How does a binder grip a surface where greasy methionine and leucine side chains share space with positively charged arginines? That is the problem posed by the target, a DUF493 domain-containing protein from Gammaproteobacteria, and the binder is a nanobody. Every structure here, and every verdict on whether a swap helps or harms binding, is computed rather than measured.

The target, possibly one domain of the full protein: MGKRLGNGNGSQHEDLIEFPCKYEVKAMGLKSVRFEALVQEIVSRHIGATDLRATQSRSSRNDRYVSITCIVWVTSREQLERIYGDLRDCPEVLMTL

The starting nanobody: QVQLQESGGGLVQPGGSLRLSCAASGRTSDIKAMGWFRQAPGKGREFVASINLIEGSTDYTDSVKGRFTISRDNAKNTMYLQMNNLKPEDTATYYCARLENPFFPDDLEYVAHWGQGTQVTVSS

Residues are numbered sequentially along each chain, without an antibody scheme. Initially, the binder's CDR3 loop lays Phe103, Phe104 and Tyr110 on the target's strands and pairs Asp107 with target Arg58. Binder Phe47, Asp59, Tyr60 and Asp106 surround Arg61 in a target loop. Each trial makes swaps in the binder and is compared with the baseline, the best design so far.

Suppose only variants with better predicted binding are worth making. Does one combining aspartate 30 to serine, phenylalanine 104 to methionine, aspartate 106 to threonine and tyrosine 110 to glycine qualify? It doesn't; predicted binding drops sharply. Phe104 had rested on the target's Arg58 to Ser60, Val66 and Ser67, Asp106 on Arg61, and Tyr110 on Leu97, while Asp30 had no lasting contact. No reliable pose remains. Losing two rings is a plausible cause, though no swap is isolated.

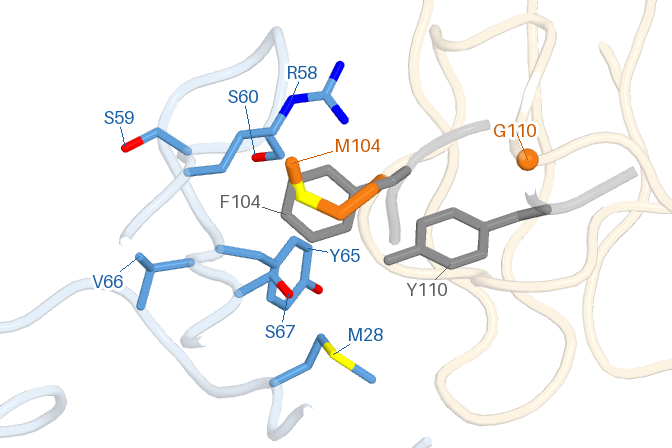
Phenylalanine 104 to methionine and tyrosine 110 to glycine, with target Met28, Arg58 to Ser60 and Tyr65 to Ser67; old side chains are gray, new ones orange and target residues blue. Here and below, any dashes link polar atoms that lie close in one sampled model; only those that persist from model to model count as bonds in the text.

What would you anticipate from glutamate 100 to aspartate with phenylalanine 103 to methionine? A predicted improvement, so both swaps enter the baseline. The shorter Asp100 gives up a hydrogen bond to target Asn7 and just grazes Met95. Met103 keeps the ring's contacts with target Tyr65, Leu94 and Met95 and adds Met28. A flexible, nonpolar chain may suit this greasy patch, but either swap could account for the gain.

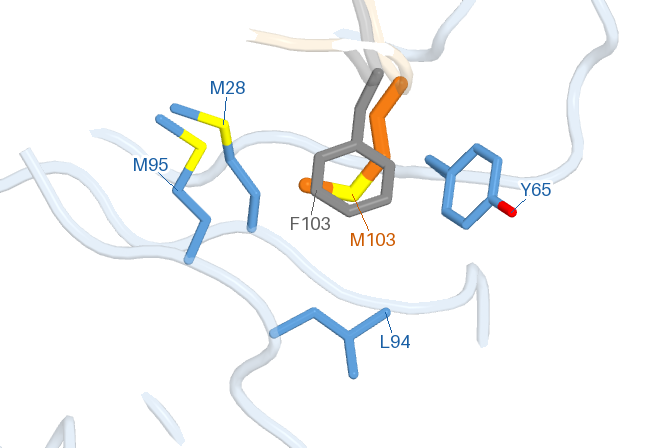
Phenylalanine 103 to methionine, with target Met28, Tyr65, Leu94 and Met95.

Is complex formation favoured or disfavoured by aspartate 106 to glycine with aspartate 107 to asparagine? Strongly disfavoured, the prediction says. Asp106 lay against target Arg61 and Asp107 formed a salt bridge with Arg58; the variant finds no dependable placement. Asparagine keeps aspartate's shape but lacks its charge, and glycine loosens the loop, so both lost attraction and added flexibility may contribute.

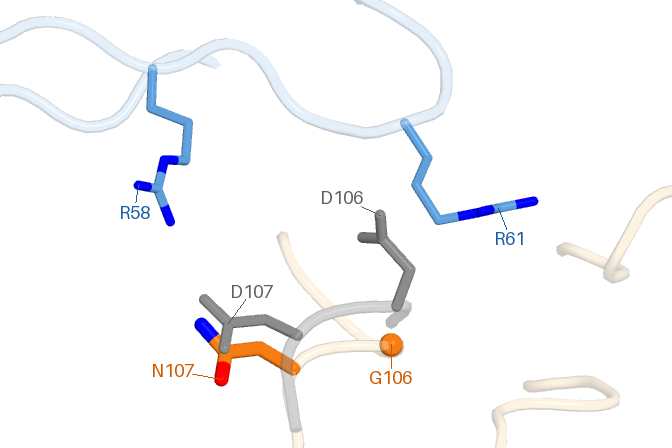
Aspartate 106 to glycine and aspartate 107 to asparagine, with target Arg58 and Arg61.

Does aspartate 59 to tyrosine with phenylalanine 104 to isoleucine earn a place? It doesn't; predicted binding goes down, and the pose changes. Position 59 trades its salt bridge with target Arg61 for contact with Met95 and hydrogen bonds to Thr96. Ile104 reaches only Ser60 and Tyr65, where the ring stretched from Met28 across Arg58 to Ser67. The new contacts apparently fail to repay the old ones.

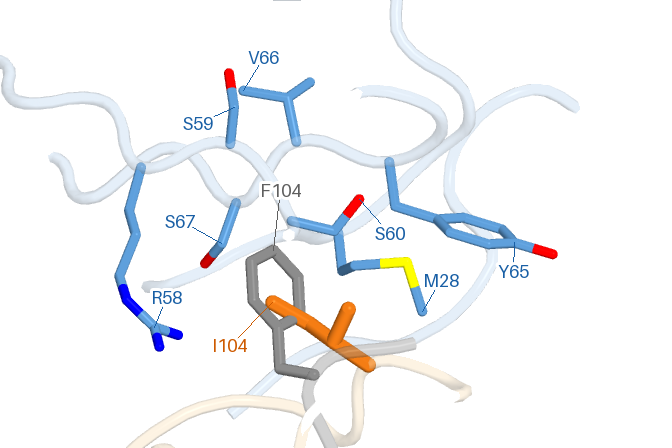
Phenylalanine 104 to isoleucine, with target Met28, Arg58 to Ser60 and Tyr65 to Ser67.

If you tried phenylalanine 104 to valine with aspartate 106 to tyrosine, what would you expect? A steep predicted decline, with no trustworthy pose. Valine is probably too small to cover the strand surface under Phe104, and tyrosine replaces the acid beside target Arg61 with a bulky neutral ring. Either might unseat the loop.

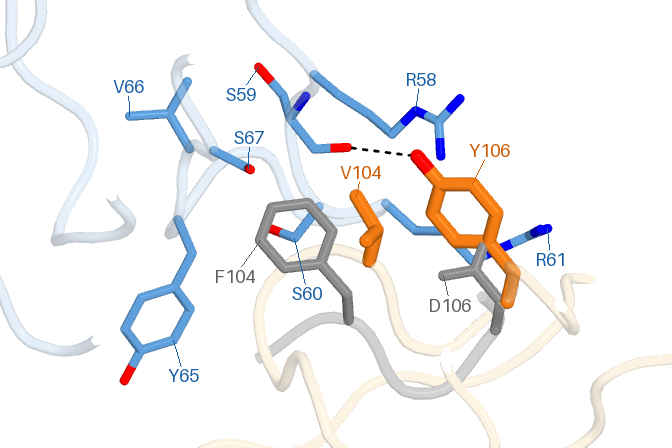
Phenylalanine 104 to valine and aspartate 106 to tyrosine, with target Arg58 to Arg61 and Tyr65 to Ser67.

Do aspartate 59 to threonine and tyrosine 110 to methionine favour the complex? They disfavour it in the model, and the binder docks differently. Thr59, which cannot form the salt bridge to target Arg61, merely brushes Leu94. Met110 lies on Arg58, whereas the tyrosine lay on Leu97. The original residues may both help fix the binder's orientation.

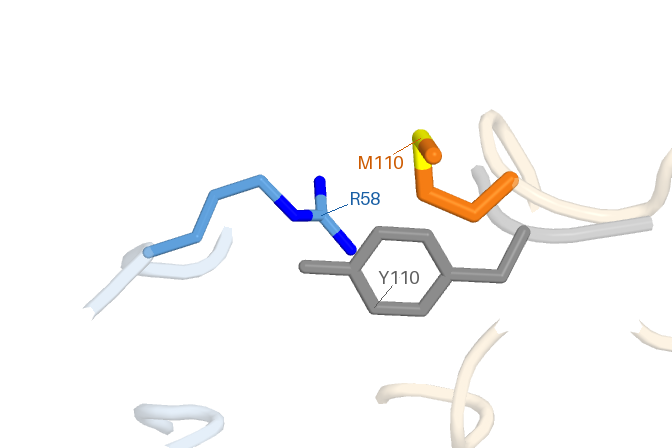
Tyrosine 110 to methionine, with target Arg58 and the old binder laid onto the new pose.

Would you spend a tight budget on aspartate 59 to serine, aspartate 107 to phenylalanine, glutamate 109 to asparagine and tyrosine 110 to phenylalanine together? Not on this prediction; binding falls sharply and no credible pose emerges. Glu109 had no persistent contact, and Phe110 retains the ring that met target Leu97. Suspicion therefore falls on removing the acids that paired with Arg61 and Arg58.

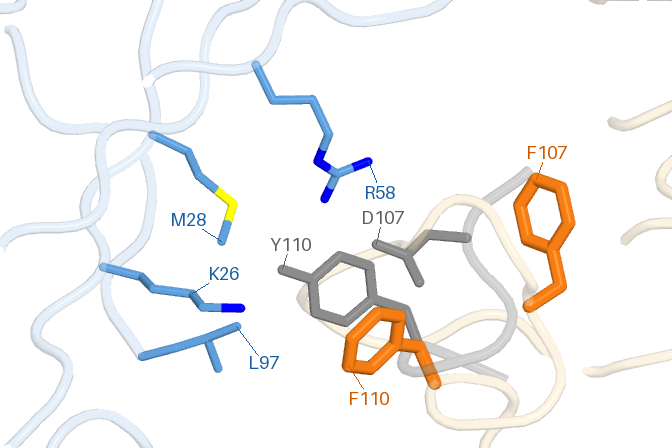
Tyrosine 110 to phenylalanine and aspartate 107 to phenylalanine, laid onto the earlier pose, with target Lys26, Met28, Arg58 and Leu97.

What follows from combining leucine 53 to phenylalanine, isoleucine 54 to valine, methionine 103 to tyrosine and glutamate 109 to arginine? A predicted improvement, and all four are carried forward. Positions 53 and 54 make no lasting target contact before or after. Tyr103 keeps target Tyr65, Leu94 and Met95 but lets go of Met28, while Arg109 brings a positive charge near target Arg58, which would normally repel. These contacts do not explain the gain.

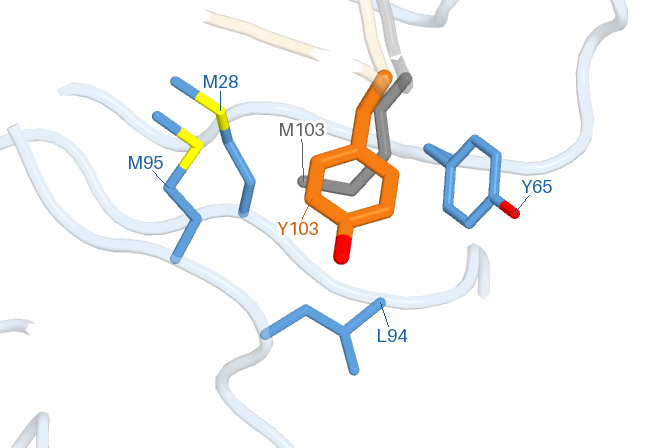
Methionine 103 to tyrosine, with target Met28, Tyr65, Leu94 and Met95.

Is the complex favoured by lysine 32 to aspartate with aspartate 59 to leucine? It is heavily disfavoured in the calculation. Neither residue at 32 holds the target. Leu59 touches target Arg61 and Asn62, but its salt bridge is gone, as is the backbone hydrogen bond from binder Tyr60 to Arg61. Binder Asp106 picks up a salt bridge to that arginine, seemingly an inadequate substitute.

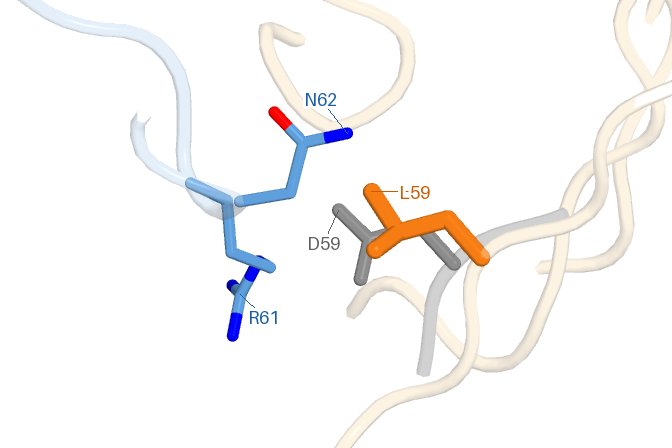
Aspartate 59 to leucine, with target Arg61 and Asn62.

Does tyrosine 103 to phenylalanine with arginine 109 to glutamate qualify as an upgrade? It doesn't; predicted binding goes down. Both swaps restore starting residues. Phe103 touches the same target Tyr65, Leu94 and Met95, and Glu109 removes the like charge near Arg58 without gaining a partner. The hydroxyl, the arginine or both evidently help, for reasons the contacts leave open.

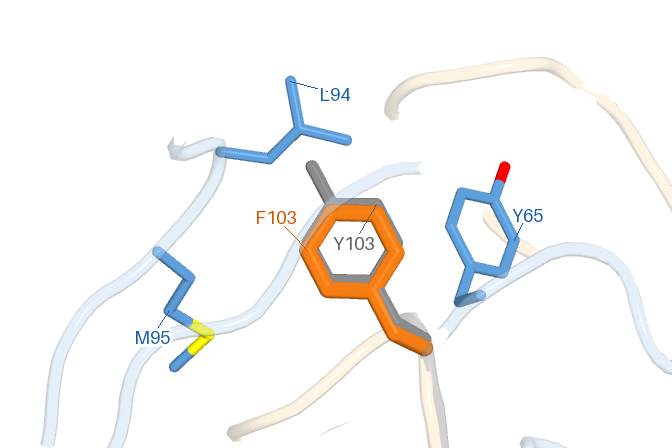
Tyrosine 103 to phenylalanine, with target Tyr65, Leu94 and Met95.

What outcome would you anticipate for glycine 56 to asparagine with leucine 99 to threonine? A predicted improvement, making this the new baseline. Neither position holds the target before or after, and binder Glu55 actually loses a salt bridge to target Arg64 and a hydrogen bond to Tyr65. An effect on loop shape is conceivable, but the contacts offer no explanation.

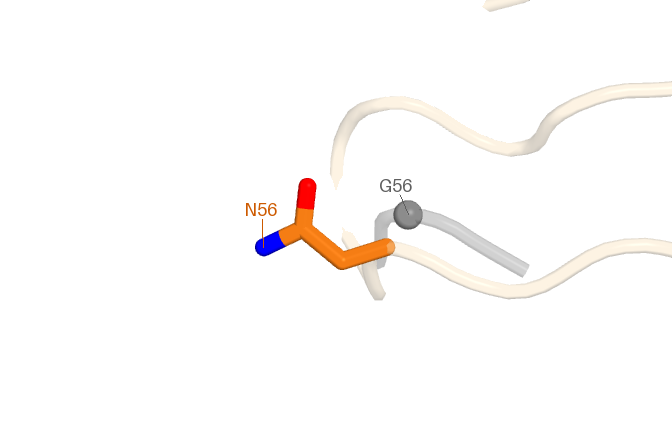
Glycine 56 to asparagine, with no target residue close enough to draw.

Do glutamate 55 to aspartate and proline 102 to methionine help or hinder the complex? They are predicted to hinder it greatly. Asp55 loses the glutamate's faint contact with target Arg64 and Tyr65. Position 102 shifts its light touch from Met95 to Leu94, and binder Arg109 now approaches the target's positive Lys26. Proline's rigidity may have been bracing the neighbouring rings at 103 and 104.

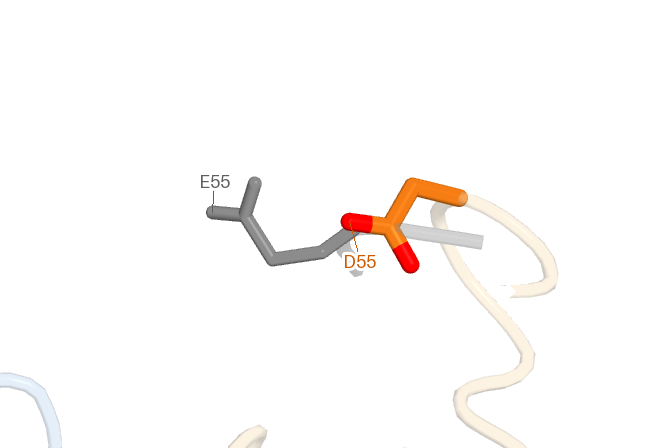
Glutamate 55 to aspartate, with the old binder laid onto the new pose and no target residue close enough to draw.

Is phenylalanine 104 to tryptophan with arginine 109 to glutamate worth the budget? It isn't; predicted binding plunges. Trp104 keeps the phenylalanine's contacts and adds target Tyr65, Glu109 ends the like-charge encounter with Arg58, and binder Glu55 regains its bonds to Arg64 and Tyr65. These apparent gains cannot explain the drop. The larger ring may fit awkwardly, though Glu109 also featured in an earlier decline.

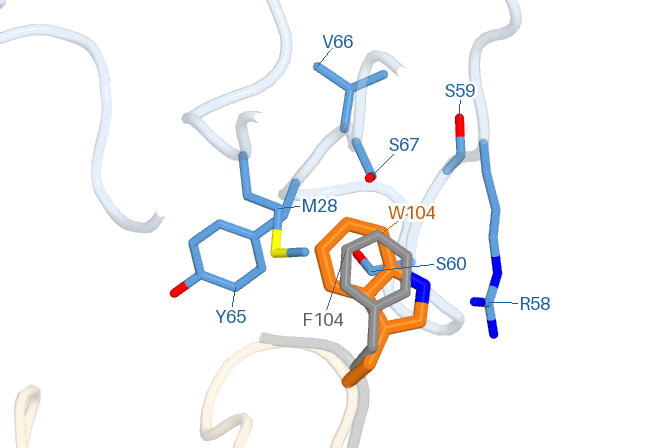
Phenylalanine 104 to tryptophan, with target Met28, Arg58 to Ser60 and Tyr65 to Ser67.

What would you expect from aspartate 100 to methionine with tyrosine 103 to tryptophan? A large predicted decline. Position 100 still only skims target Met95, Trp103 meets the same Tyr65, Leu94 and Met95, and binder Glu55 gains packing and a hydrogen bond with Tyr65. The contacts reveal no cause; tryptophan may be too bulky, or the aspartate may support the loop.

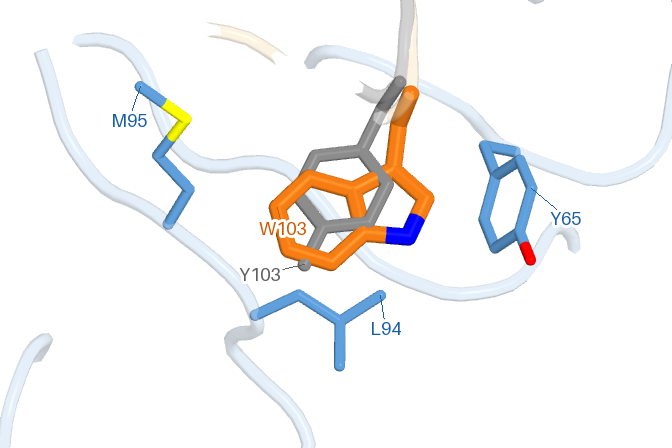
Tyrosine 103 to tryptophan, with target Tyr65, Leu94 and Met95.

Is complex formation favoured or disfavoured by aspartate 106 to glutamate with aspartate 107 to threonine? Strongly disfavoured, and the model cannot settle on a pose. Glutamate preserves the charge that sat beside target Arg61, on a longer chain, but threonine cannot form the salt bridge to Arg58. Keeping an acid at 106 alone appears insufficient.

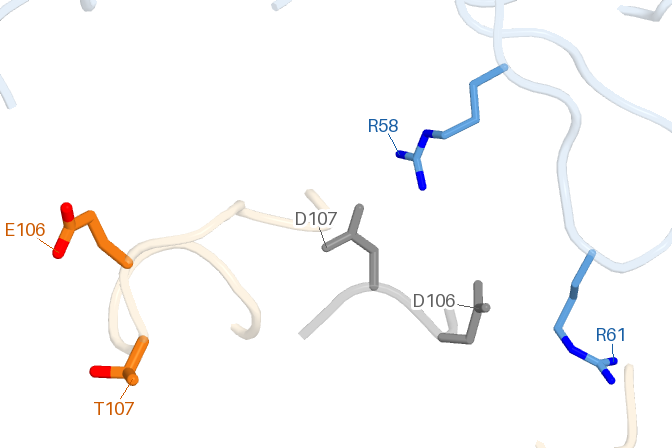
Aspartate 106 to glutamate and aspartate 107 to threonine, laid onto the earlier pose, with target Arg58 and Arg61.

Does asparagine 52 to leucine with glutamate 55 to aspartate make the cut? It doesn't; predicted binding falls. Asn52 had grazed target Tyr65, and Glu55 both Arg64 and Tyr65; neither replacement keeps a contact. Binder Asp59 also stops packing against Arg61, suggesting that small changes at the rim can disturb the arginine's cradle.

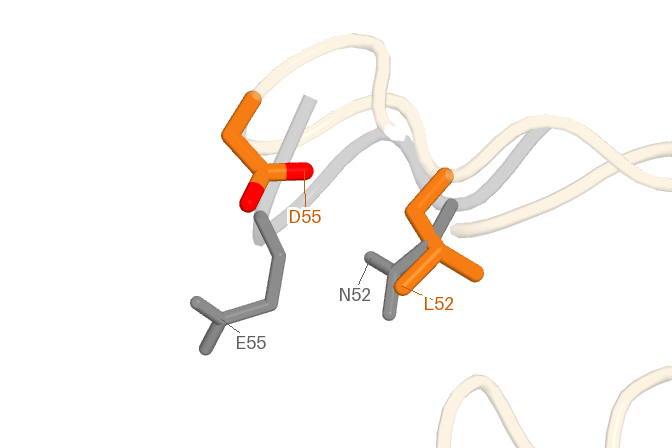
Glutamate 55 to aspartate and asparagine 52 to leucine, with the old binder laid onto the new pose and no target residue close enough to draw.

The best design overall carries Phe53, Val54, Asn56, Thr99, Asp100, Tyr103 and Arg109. It is predicted to bind far better than the start, with moderate confidence in the modelled interface.

Its sequence: QVQLQESGGGLVQPGGSLRLSCAASGRTSDIKAMGWFRQAPGKGREFVASINFVENSTDYTDSVKGRFTISRDNAKNTMYLQMNNLKPEDTATYYCARTDNPYFPDDLRYVAHWGQGTQVTVSS

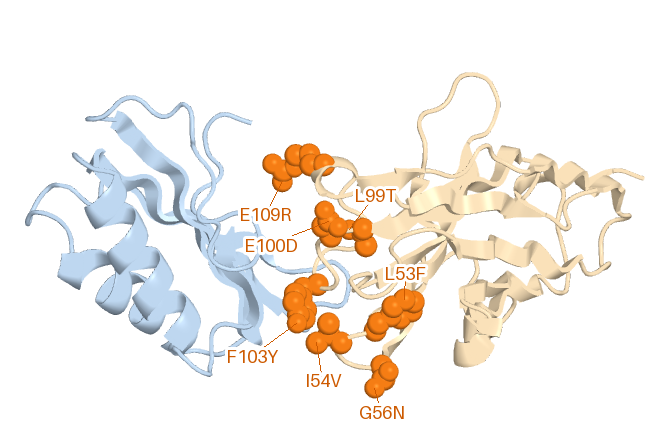
The final complex, with the target pale blue, the binder pale orange and side chains that differ from the start as orange spheres.

What, then, does this target want? The predictions favour acids facing its arginines: binder Asp107 at Arg58, and Asp59 and Asp106 at Arg61, assisted by Phe47 and the Tyr60 backbone. They favour phenylalanine at 104 across the strands and tyrosine at 110 on Leu97. The patch of target Tyr65, Leu94 and Met95 accepts methionine or a single ring at 103, with tyrosine in the best design and Asn101 alongside on Met95. Binder Arg109 is worth retaining despite its like-charged neighbour.

The predictions argue against neutralising those acids, replacing Phe104 or Tyr110, putting tryptophan at 103, removing Pro102 or shortening Glu55. Because swaps always came in groups, each preference is an inference, and extra contacts alone are no promise of better predicted binding.